Acidic side chains lie right beside exposed hydrophobic ones at this site on the ribosomal processing cysteine protease Prp from Eubacteriales. A binder has to cover the nonpolar surface without stranding the carboxylates away from water or a polar partner. The binder here was a 124-residue nanobody, numbered sequentially along its chain, as was the target. All structures and outcomes below were computed by structure prediction, and none was measured at the bench.

Target sequence: MTTITYTEHDLVIDGHSGNPIVCTGISAISQMVANFVEERGWADVIVSDGHLEIRNVPDEHCGNALFQAMVIAFEDIAVQYPDCVKIVIE

Starting nanobody: QVQLQESGGGLVQTGGSLRLSCKASGRNSYLYARAWSRQAPGKQREFVASISVGGIYTYYSGSVKGRFTVSRDNAKETVYLQMNDLKPEDSAVYYCAAGRRISPGYEDIEVDYWGRGTQVTVSS

Predicted structure:
């Protein structure tokens, strides 16, 4: 089970989904977003095995087009693979 | 925190139309699936309609399908319910909700926040 947790300024993706297709999809989307925001200094990125954090997104970037596209893509995966991915909003 | 405020309720004749709005205040409202439920006096709250984060997936109860349309505008942090061909049995307090989807159908939303409600009264 992969848990994708949104908080006010942060995103945490933790755990393995148990499905290689799902893991690949989540990793592709999350790495694209993480690289984008880190390169531009929008957020702090922390990566370890089976774990990704995007931290401290400033107010002017919360809800921007990049993050909206990411959130939609993760919802689409979670809809198709509900036993592999859980979305949490804290 | 997300706060939800419904508007657009009122009195309308049978066969008429109303458009309800639900504005979210809170910076992360775009993260939530949104829904409408309603409650008539002496009855249990019942699901009316829901809409996904991206707005592509919509779901309706059988009693309103074909007459009501849910839509969302994430830039305005607002969800709408267009209600057409209204009937007296549609009279209720309508609540908007924000939450997380918990099954393949959007009818099963775990609600995190409820609005205060807006009254819709359909007269004969």

In the starting model, the nanobody's CDR1 ran from the target's acidic loop residues Glu8 and Asp59 across a hydrophobic patch formed by Tyr6, Val71 and Ile89. CDR2 met the target helix at Glu75, and CDR3 reached Glu75, Val79 and Ile89. Each round was compared with the current lead, initially this design.

Round 1 made p.Ser52Gly in CDR2, where the serine only grazed the target's Glu75. Predicted binding was improved, and the variant became the current lead. Glycine was just as peripheral, but the binder's Val53 gained contact with target Val71 and Ile72, and its Tyr57 formed a hydrogen bond to Asp76. Although CDR1 lost hydrogen bonds at Asn28, a smaller, more flexible residue may have let CDR2 settle against the helix.

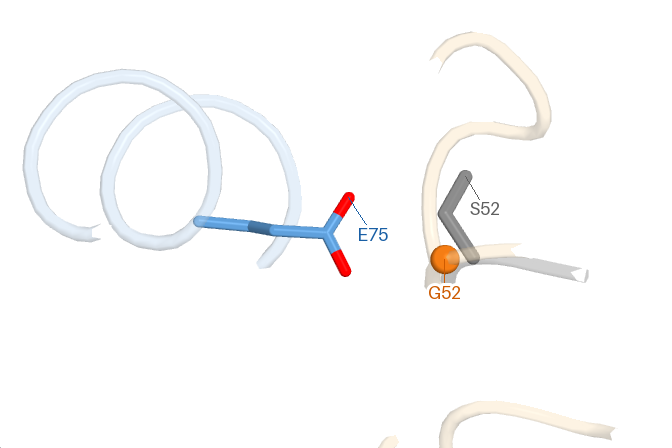
The p.Ser52Gly mutation beside Glu75, with the old side chain in gray, the new one in orange and target residues in blue. Only one of the repeated predictions is pictured each time, with dashes for its possible hydrogen bonds; a bond that most other predictions lack is treated as absent in the text.

Round 2 tried p.Tyr32Leu+p.Gly52Ser, replacing a CDR1 tyrosine that rested on the target's Ile89 and restoring the serine near Glu75. Predicted binding was sharply reduced. The model could not place the nanobody reliably, so there were no contacts to interpret, and the two mutations could not be separated.

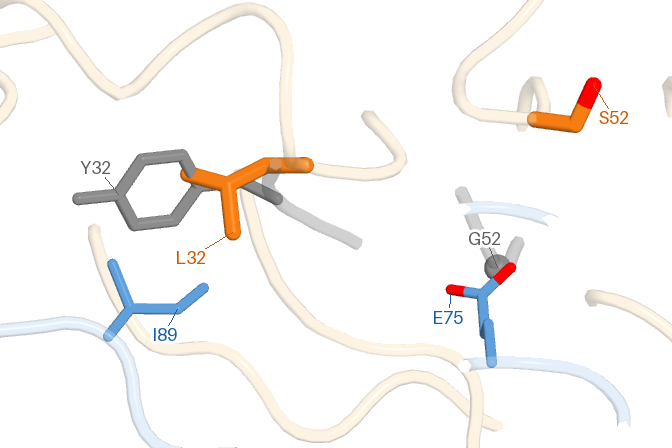
The p.Tyr32Leu+p.Gly52Ser mutations, shown with target Glu75 and Ile89.

Round 3 combined p.Tyr32Leu+p.Val53Phe. Tyr32 lay against the target's Ile89, while Val53 touched Val71, Ile72 and Glu75 and hydrogen-bonded to Glu75 through its backbone. The pair was predicted to weaken binding. Leu32 made no lasting contact, and Phe53 kept the hydrogen bond but left Ile72 while reaching Ile87 and Ile89. Lost packing at either position could have been responsible.

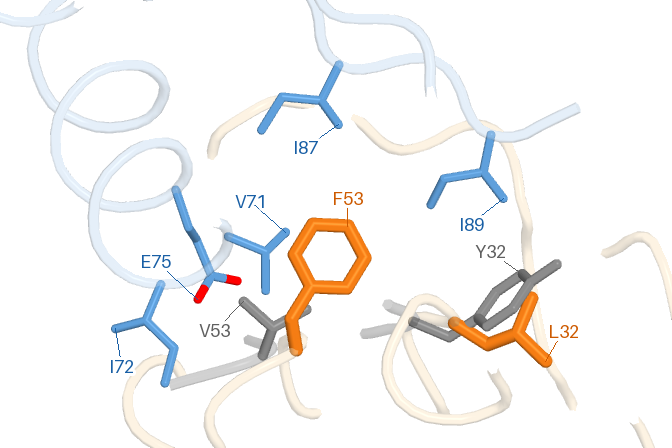
The p.Tyr32Leu+p.Val53Phe mutations, shown with target Val71, Ile72, Glu75, Ile87 and Ile89.

In round 4, p.Leu31Gly removed the CDR1 side chain that sat among the target's Tyr6, Val71 and Ile89. The variant was a much poorer predicted binder, and no dependable binding orientation emerged. Leucine probably served as a hydrophobic anchor, though glycine may also have loosened the loop.

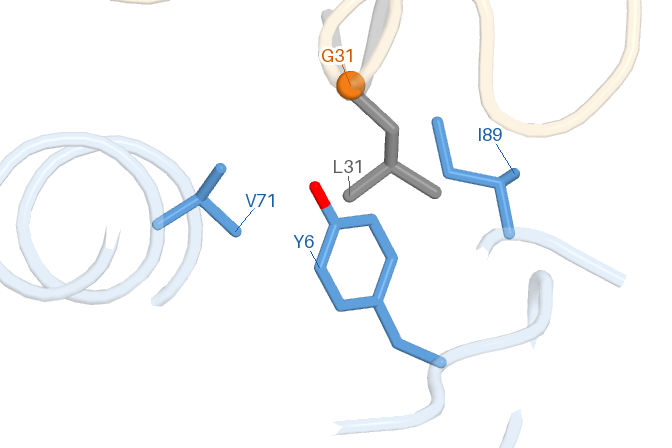
The p.Leu31Gly mutation, shown with target Tyr6, Val71 and Ile89.

Round 5 tested p.Val53His, at the CDR2 valine contacting target Val71, Ile72 and Glu75. Predicted binding was reduced. Histidine added a hydrogen bond to Glu75 but lost Ile72, and the binder's Leu31 came away from Val71. The extra polar bond apparently did not repay the disturbed hydrophobic fit.

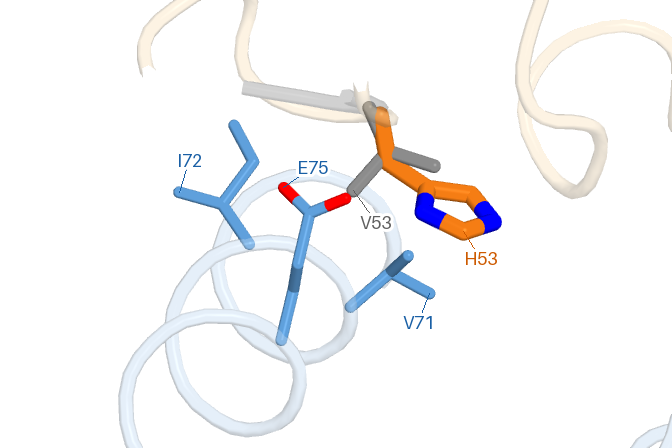
The p.Val53His mutation, shown with target Val71, Ile72 and Glu75.

Round 6 introduced p.Asn28Lys in CDR1, where the asparagine now only brushed the target's Thr7 and Glu8. This was predicted to strengthen binding, and it joined Gly52 in the current lead. Lys28 lay along Glu8 and hydrogen-bonded to the backbone of Glu90, while the binder's Arg27 gained packing against Asp59 and Cys62. A long, positive side chain plausibly suited this acidic edge, although it formed no salt bridge of its own.

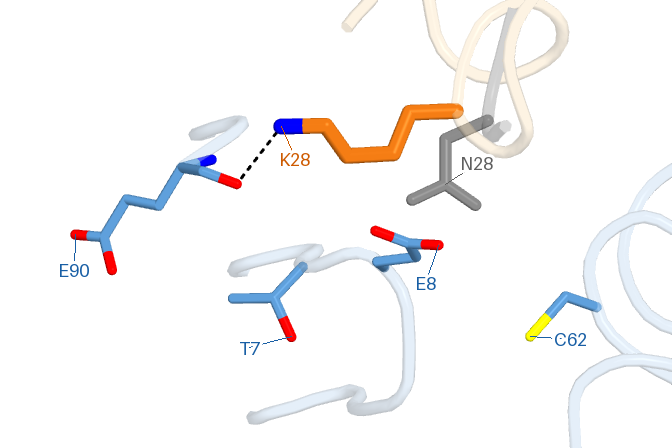
The p.Asn28Lys mutation, shown with target Thr7, Glu8, Cys62 and Glu90.

Round 7 paired p.Tyr57Arg+p.Pro104Gly. Tyr57 in CDR2 covered the target's Glu75, Asp76 and Val79 and hydrogen-bonded to Asp76, whereas Pro104 in CDR3 had no consistent contact. The result was a poorer predicted binder. Arg57 formed a salt bridge with Asp76 but gave up the ring's packing, and Gly104 stayed clear of the target. The contacts pointed toward position 57 without isolating it.

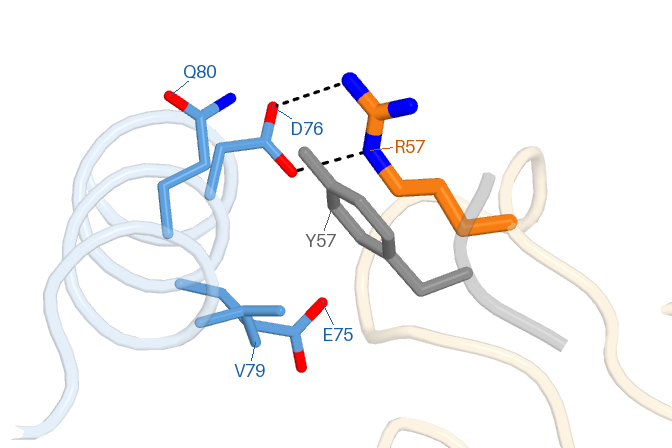
Position 57 in p.Tyr57Arg, shown with target Glu75, Asp76, Val79 and Gln80.

Round 8 applied p.Tyr57Arg alone, removing the same ring from target Glu75, Asp76 and Val79. Predicted binding was reduced. The binder's Arg57 and Arg101 both formed salt bridges with Asp76, but its Arg27 lost the one to Glu8 and its Tyr30 left Phe67. Exposed ion pairs seemed a poor exchange for an aromatic residue that supplied both packing and a hydrogen bond.

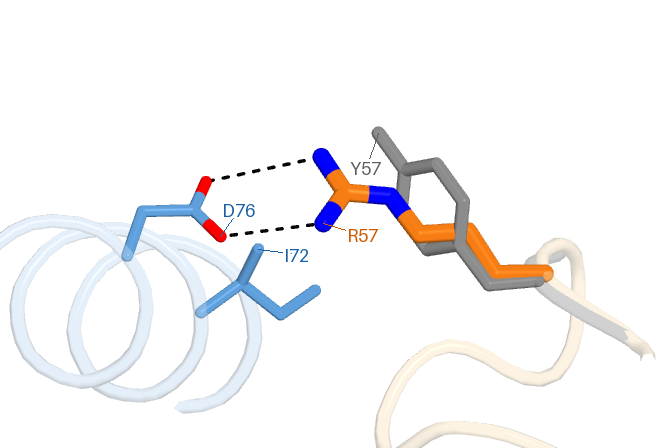
The p.Tyr57Arg mutation with target Ile72 and Asp76, the old binder laid onto the new pose.

Round 9 made p.Arg27Gly, at the CDR1 arginine that formed salt bridges with the target's Glu8 and Asp59 and leaned on Cys62. It was predicted to weaken binding greatly. Glycine held no stable contact, suggesting that the arginine's reach and charge had secured this end of the interface.

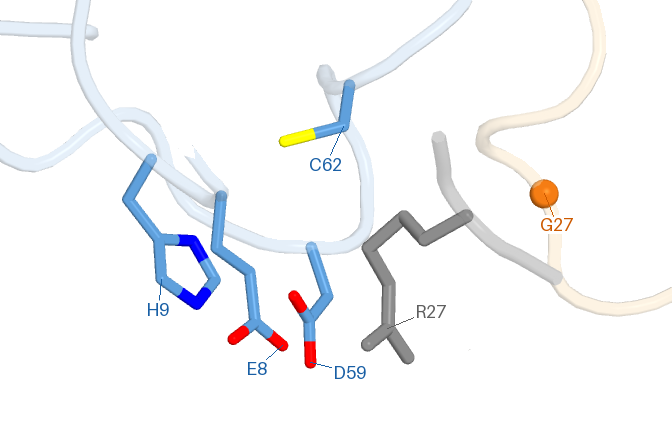
The p.Arg27Gly mutation, shown with target Glu8, His9, Asp59 and Cys62.

Round 10 tried p.Tyr32Leu+p.Val53Leu, changing the tyrosine on target Ile89 and the valine on Val71, Ile72 and Glu75. Predicted binding was strongly reduced. Leu32 scarcely reached Ile89, and Leu53 lost both Ile72 and the backbone hydrogen bond to Glu75. Both positions stayed hydrophobic, so shape was a likely problem, though neither mutation could be singled out.

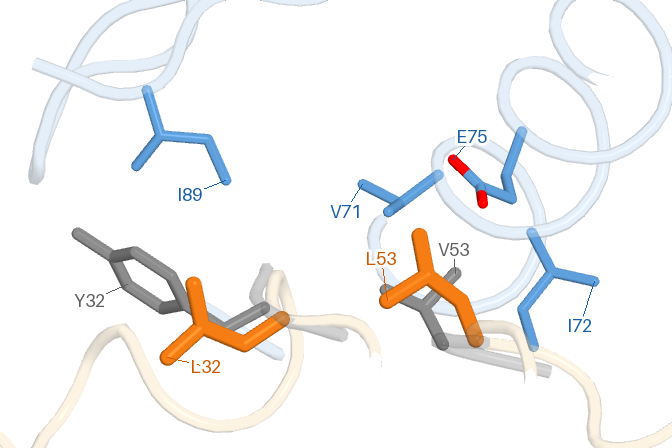
The p.Tyr32Leu+p.Val53Leu mutations, shown with target Val71, Ile72, Glu75 and Ile89.

Round 11 brought together p.Lys28Tyr+p.Val53Ile. The lysine had contacted target Glu8 and the Glu90 backbone, and the valine Val71, Ile72 and Glu75. This variant was a far poorer predicted binder. Tyr28 touched Glu8 and Cys62 but missed Glu90, and the binder's Arg27 lost Cys62. Ile53, like every other replacement there, lost Ile72, while the binder's Tyr30 slipped off Phe67 and Val71. Either mutation may have unsettled the fit.

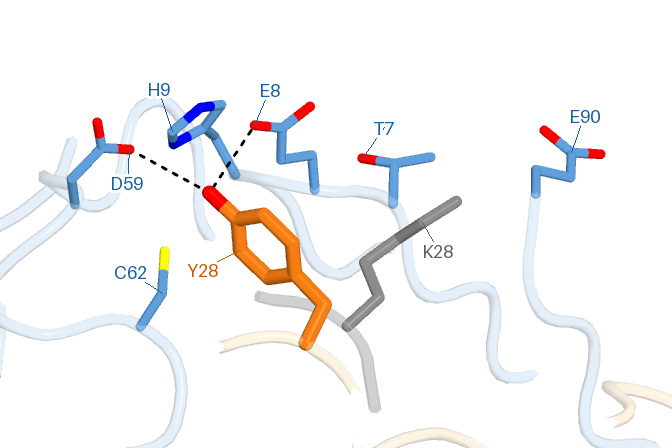
Position 28 in p.Lys28Tyr, shown with target residues including Glu8, Asp59, Cys62 and Glu90.

In round 12, p.Lys28Tyr+p.Tyr57Arg replaced the lysine at target Glu8 and Glu90 and the tyrosine over Glu75, Asp76 and Val79. Predicted binding was greatly reduced, and the nanobody shifted on the target. Arg57 again paired with Asp76. Tyr28 hydrogen-bonded to Asp59, while the binder's Arg27 lost its salt bridge to that residue. Since p.Tyr57Arg alone had cost less, Tyr28 probably added to the loss by competing with Arg27.

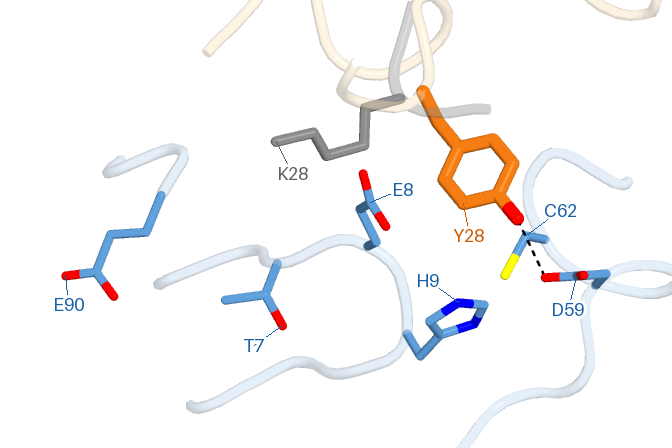
Position 28 in p.Lys28Tyr, with target Thr7, Glu8, His9, Asp59, Cys62 and Glu90 drawn.

Round 13 isolated p.Tyr32Leu, at the tyrosine whose only target partner was Ile89. The mutation was predicted to weaken binding severely. Leucine still touched Ile89, so the contacts did not explain the result; the ring may have helped shape the binding loops. This mutation alone could have accounted for the losses in rounds 2 and 10. The milder loss in round 3 hinted that Phe53 had partly compensated.

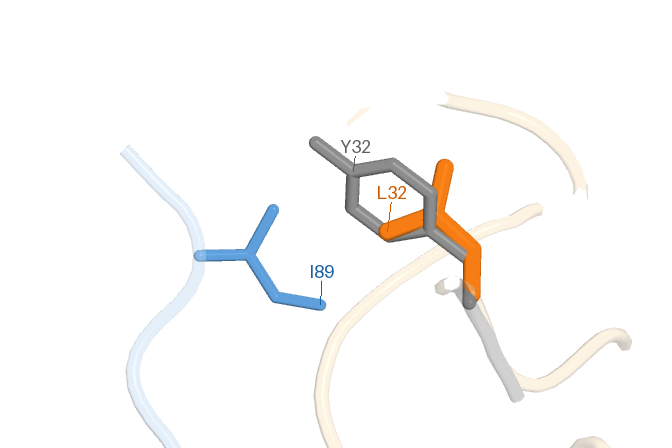
The p.Tyr32Leu mutation, shown with target Ile89.

Round 14 made p.Ile56Asp+p.Tyr106Gly, in CDR2 and CDR3, where neither residue held a persistent target contact in the current lead. Predicted binding was improved, and both mutations were carried forward. Gly106 made no contact, and Asp56 sat near the target's Asp76, a pairing that should repel. The binder's Pro104, however, now rested on Ala78 and Val79, while its Tyr57 lost packing on Asp76 but kept the hydrogen bond. Removing the bulky Tyr106 may have let CDR3 approach the helix, but neither mutation was tested alone.

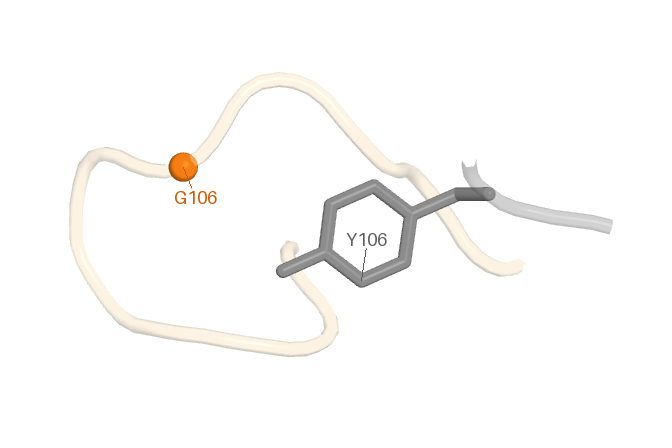
The p.Tyr106Gly mutation, with the old binder laid onto the new pose and no target residue close enough to draw.

Round 15 put p.Tyr57Arg into this background, where the tyrosine lay on target Glu75 and Val79 and hydrogen-bonded to Asp76. The variant was a poorer predicted binder. Arg57 formed its salt bridge with Asp76 and the binder's Arg100 gained contacts with Ile87, but its Tyr30 lost Phe67 and Val71. As before, trading the ring for a charge appeared to disturb packing as far away as CDR1.

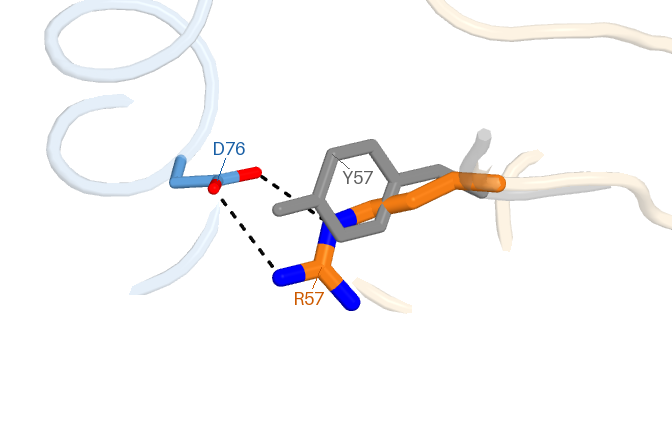
The p.Tyr57Arg mutation with target Asp76, the old binder laid onto the new pose.

Round 16 tested p.Tyr57Arg+p.Pro104Gly, with the tyrosine still at target Glu75, Asp76 and Val79 and the proline now against Ala78, Val79 and Pro82. Predicted binding was reduced. Arg57 paired with Asp76, Gly104 only skimmed Val79, and the binder's Asp56 was no longer close to Asp76. Relieving that repulsion apparently did not offset the lost packing. Because p.Tyr57Arg alone gave a similar outcome, the proline's contribution remained uncertain.

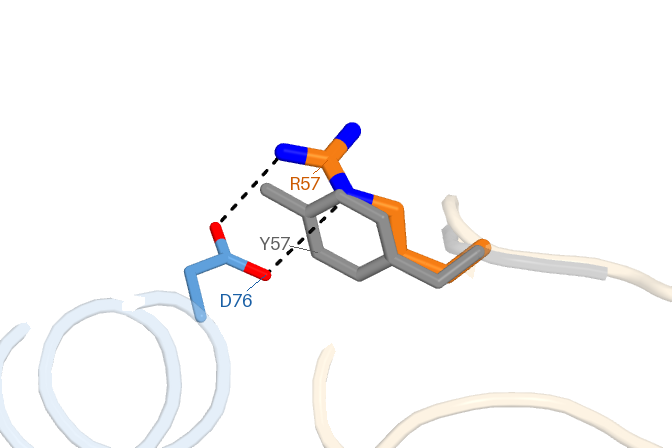
Position 57 in p.Tyr57Arg beside target Asp76, with the old binder laid onto the new pose.

The best design overall was the one from round 14, carrying p.Asn28Lys+p.Ser52Gly+p.Ile56Asp+p.Tyr106Gly. It was a far better predicted binder than the starting nanobody, and its interface was modelled with confidence.

Final nanobody: QVQLQESGGGLVQTGGSLRLSCKASGRKSYLYARAWSRQAPGKQREFVASIGVGGDYTYYSGSVKGRFTVSRDNAKETVYLQMNDLKPEDSAVYYCAAGRRISPGGEDIEVDYWGRGTQVTVSS

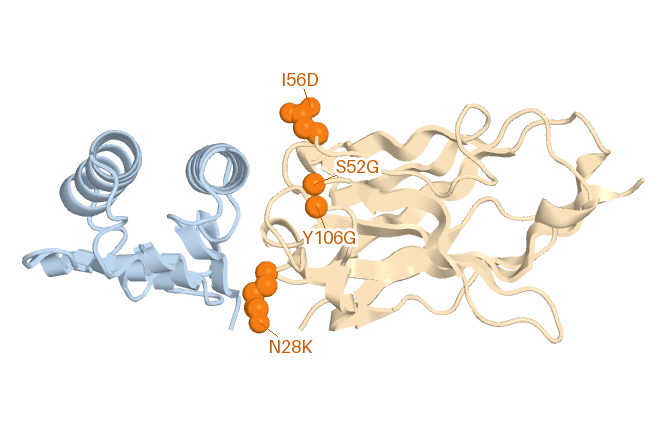
The whole final complex, with the target in pale blue, the binder in pale orange and side chains that differ from the start as orange spheres.

The predictions favored long, positive side chains at the target's acidic loops: binder Arg27 bridging Glu8 and Asp59, and Lys28 reaching the Glu90 backbone. For the hydrophobic patch they favored Leu31 among target Tyr6, Val71 and Ile89, and aromatic Tyr32 beside Ile89. The binder's Tyr30 also covered Phe67 and Val71, but was never varied. Along the target helix, they favored glycine at binder position 52, a compact Val53 fitting Val71 and Ile72, and Tyr57 combining packing with a hydrogen bond to Asp76. Pro104 added nonpolar contact in the design carrying Asp56 and Gly106, whose separate merits were unresolved.

The changes to avoid, by these predictions, were stripping the side chain from binder position 27 or 31, putting leucine at 32 or histidine at 53, and probably putting tyrosine at 28. Larger hydrophobic residues at 53 appeared only in pairs, all of which lost ground. Arginine at 57 was consistently disfavored despite its salt bridge: on this helix, the models preferred close packing to an added charge pair.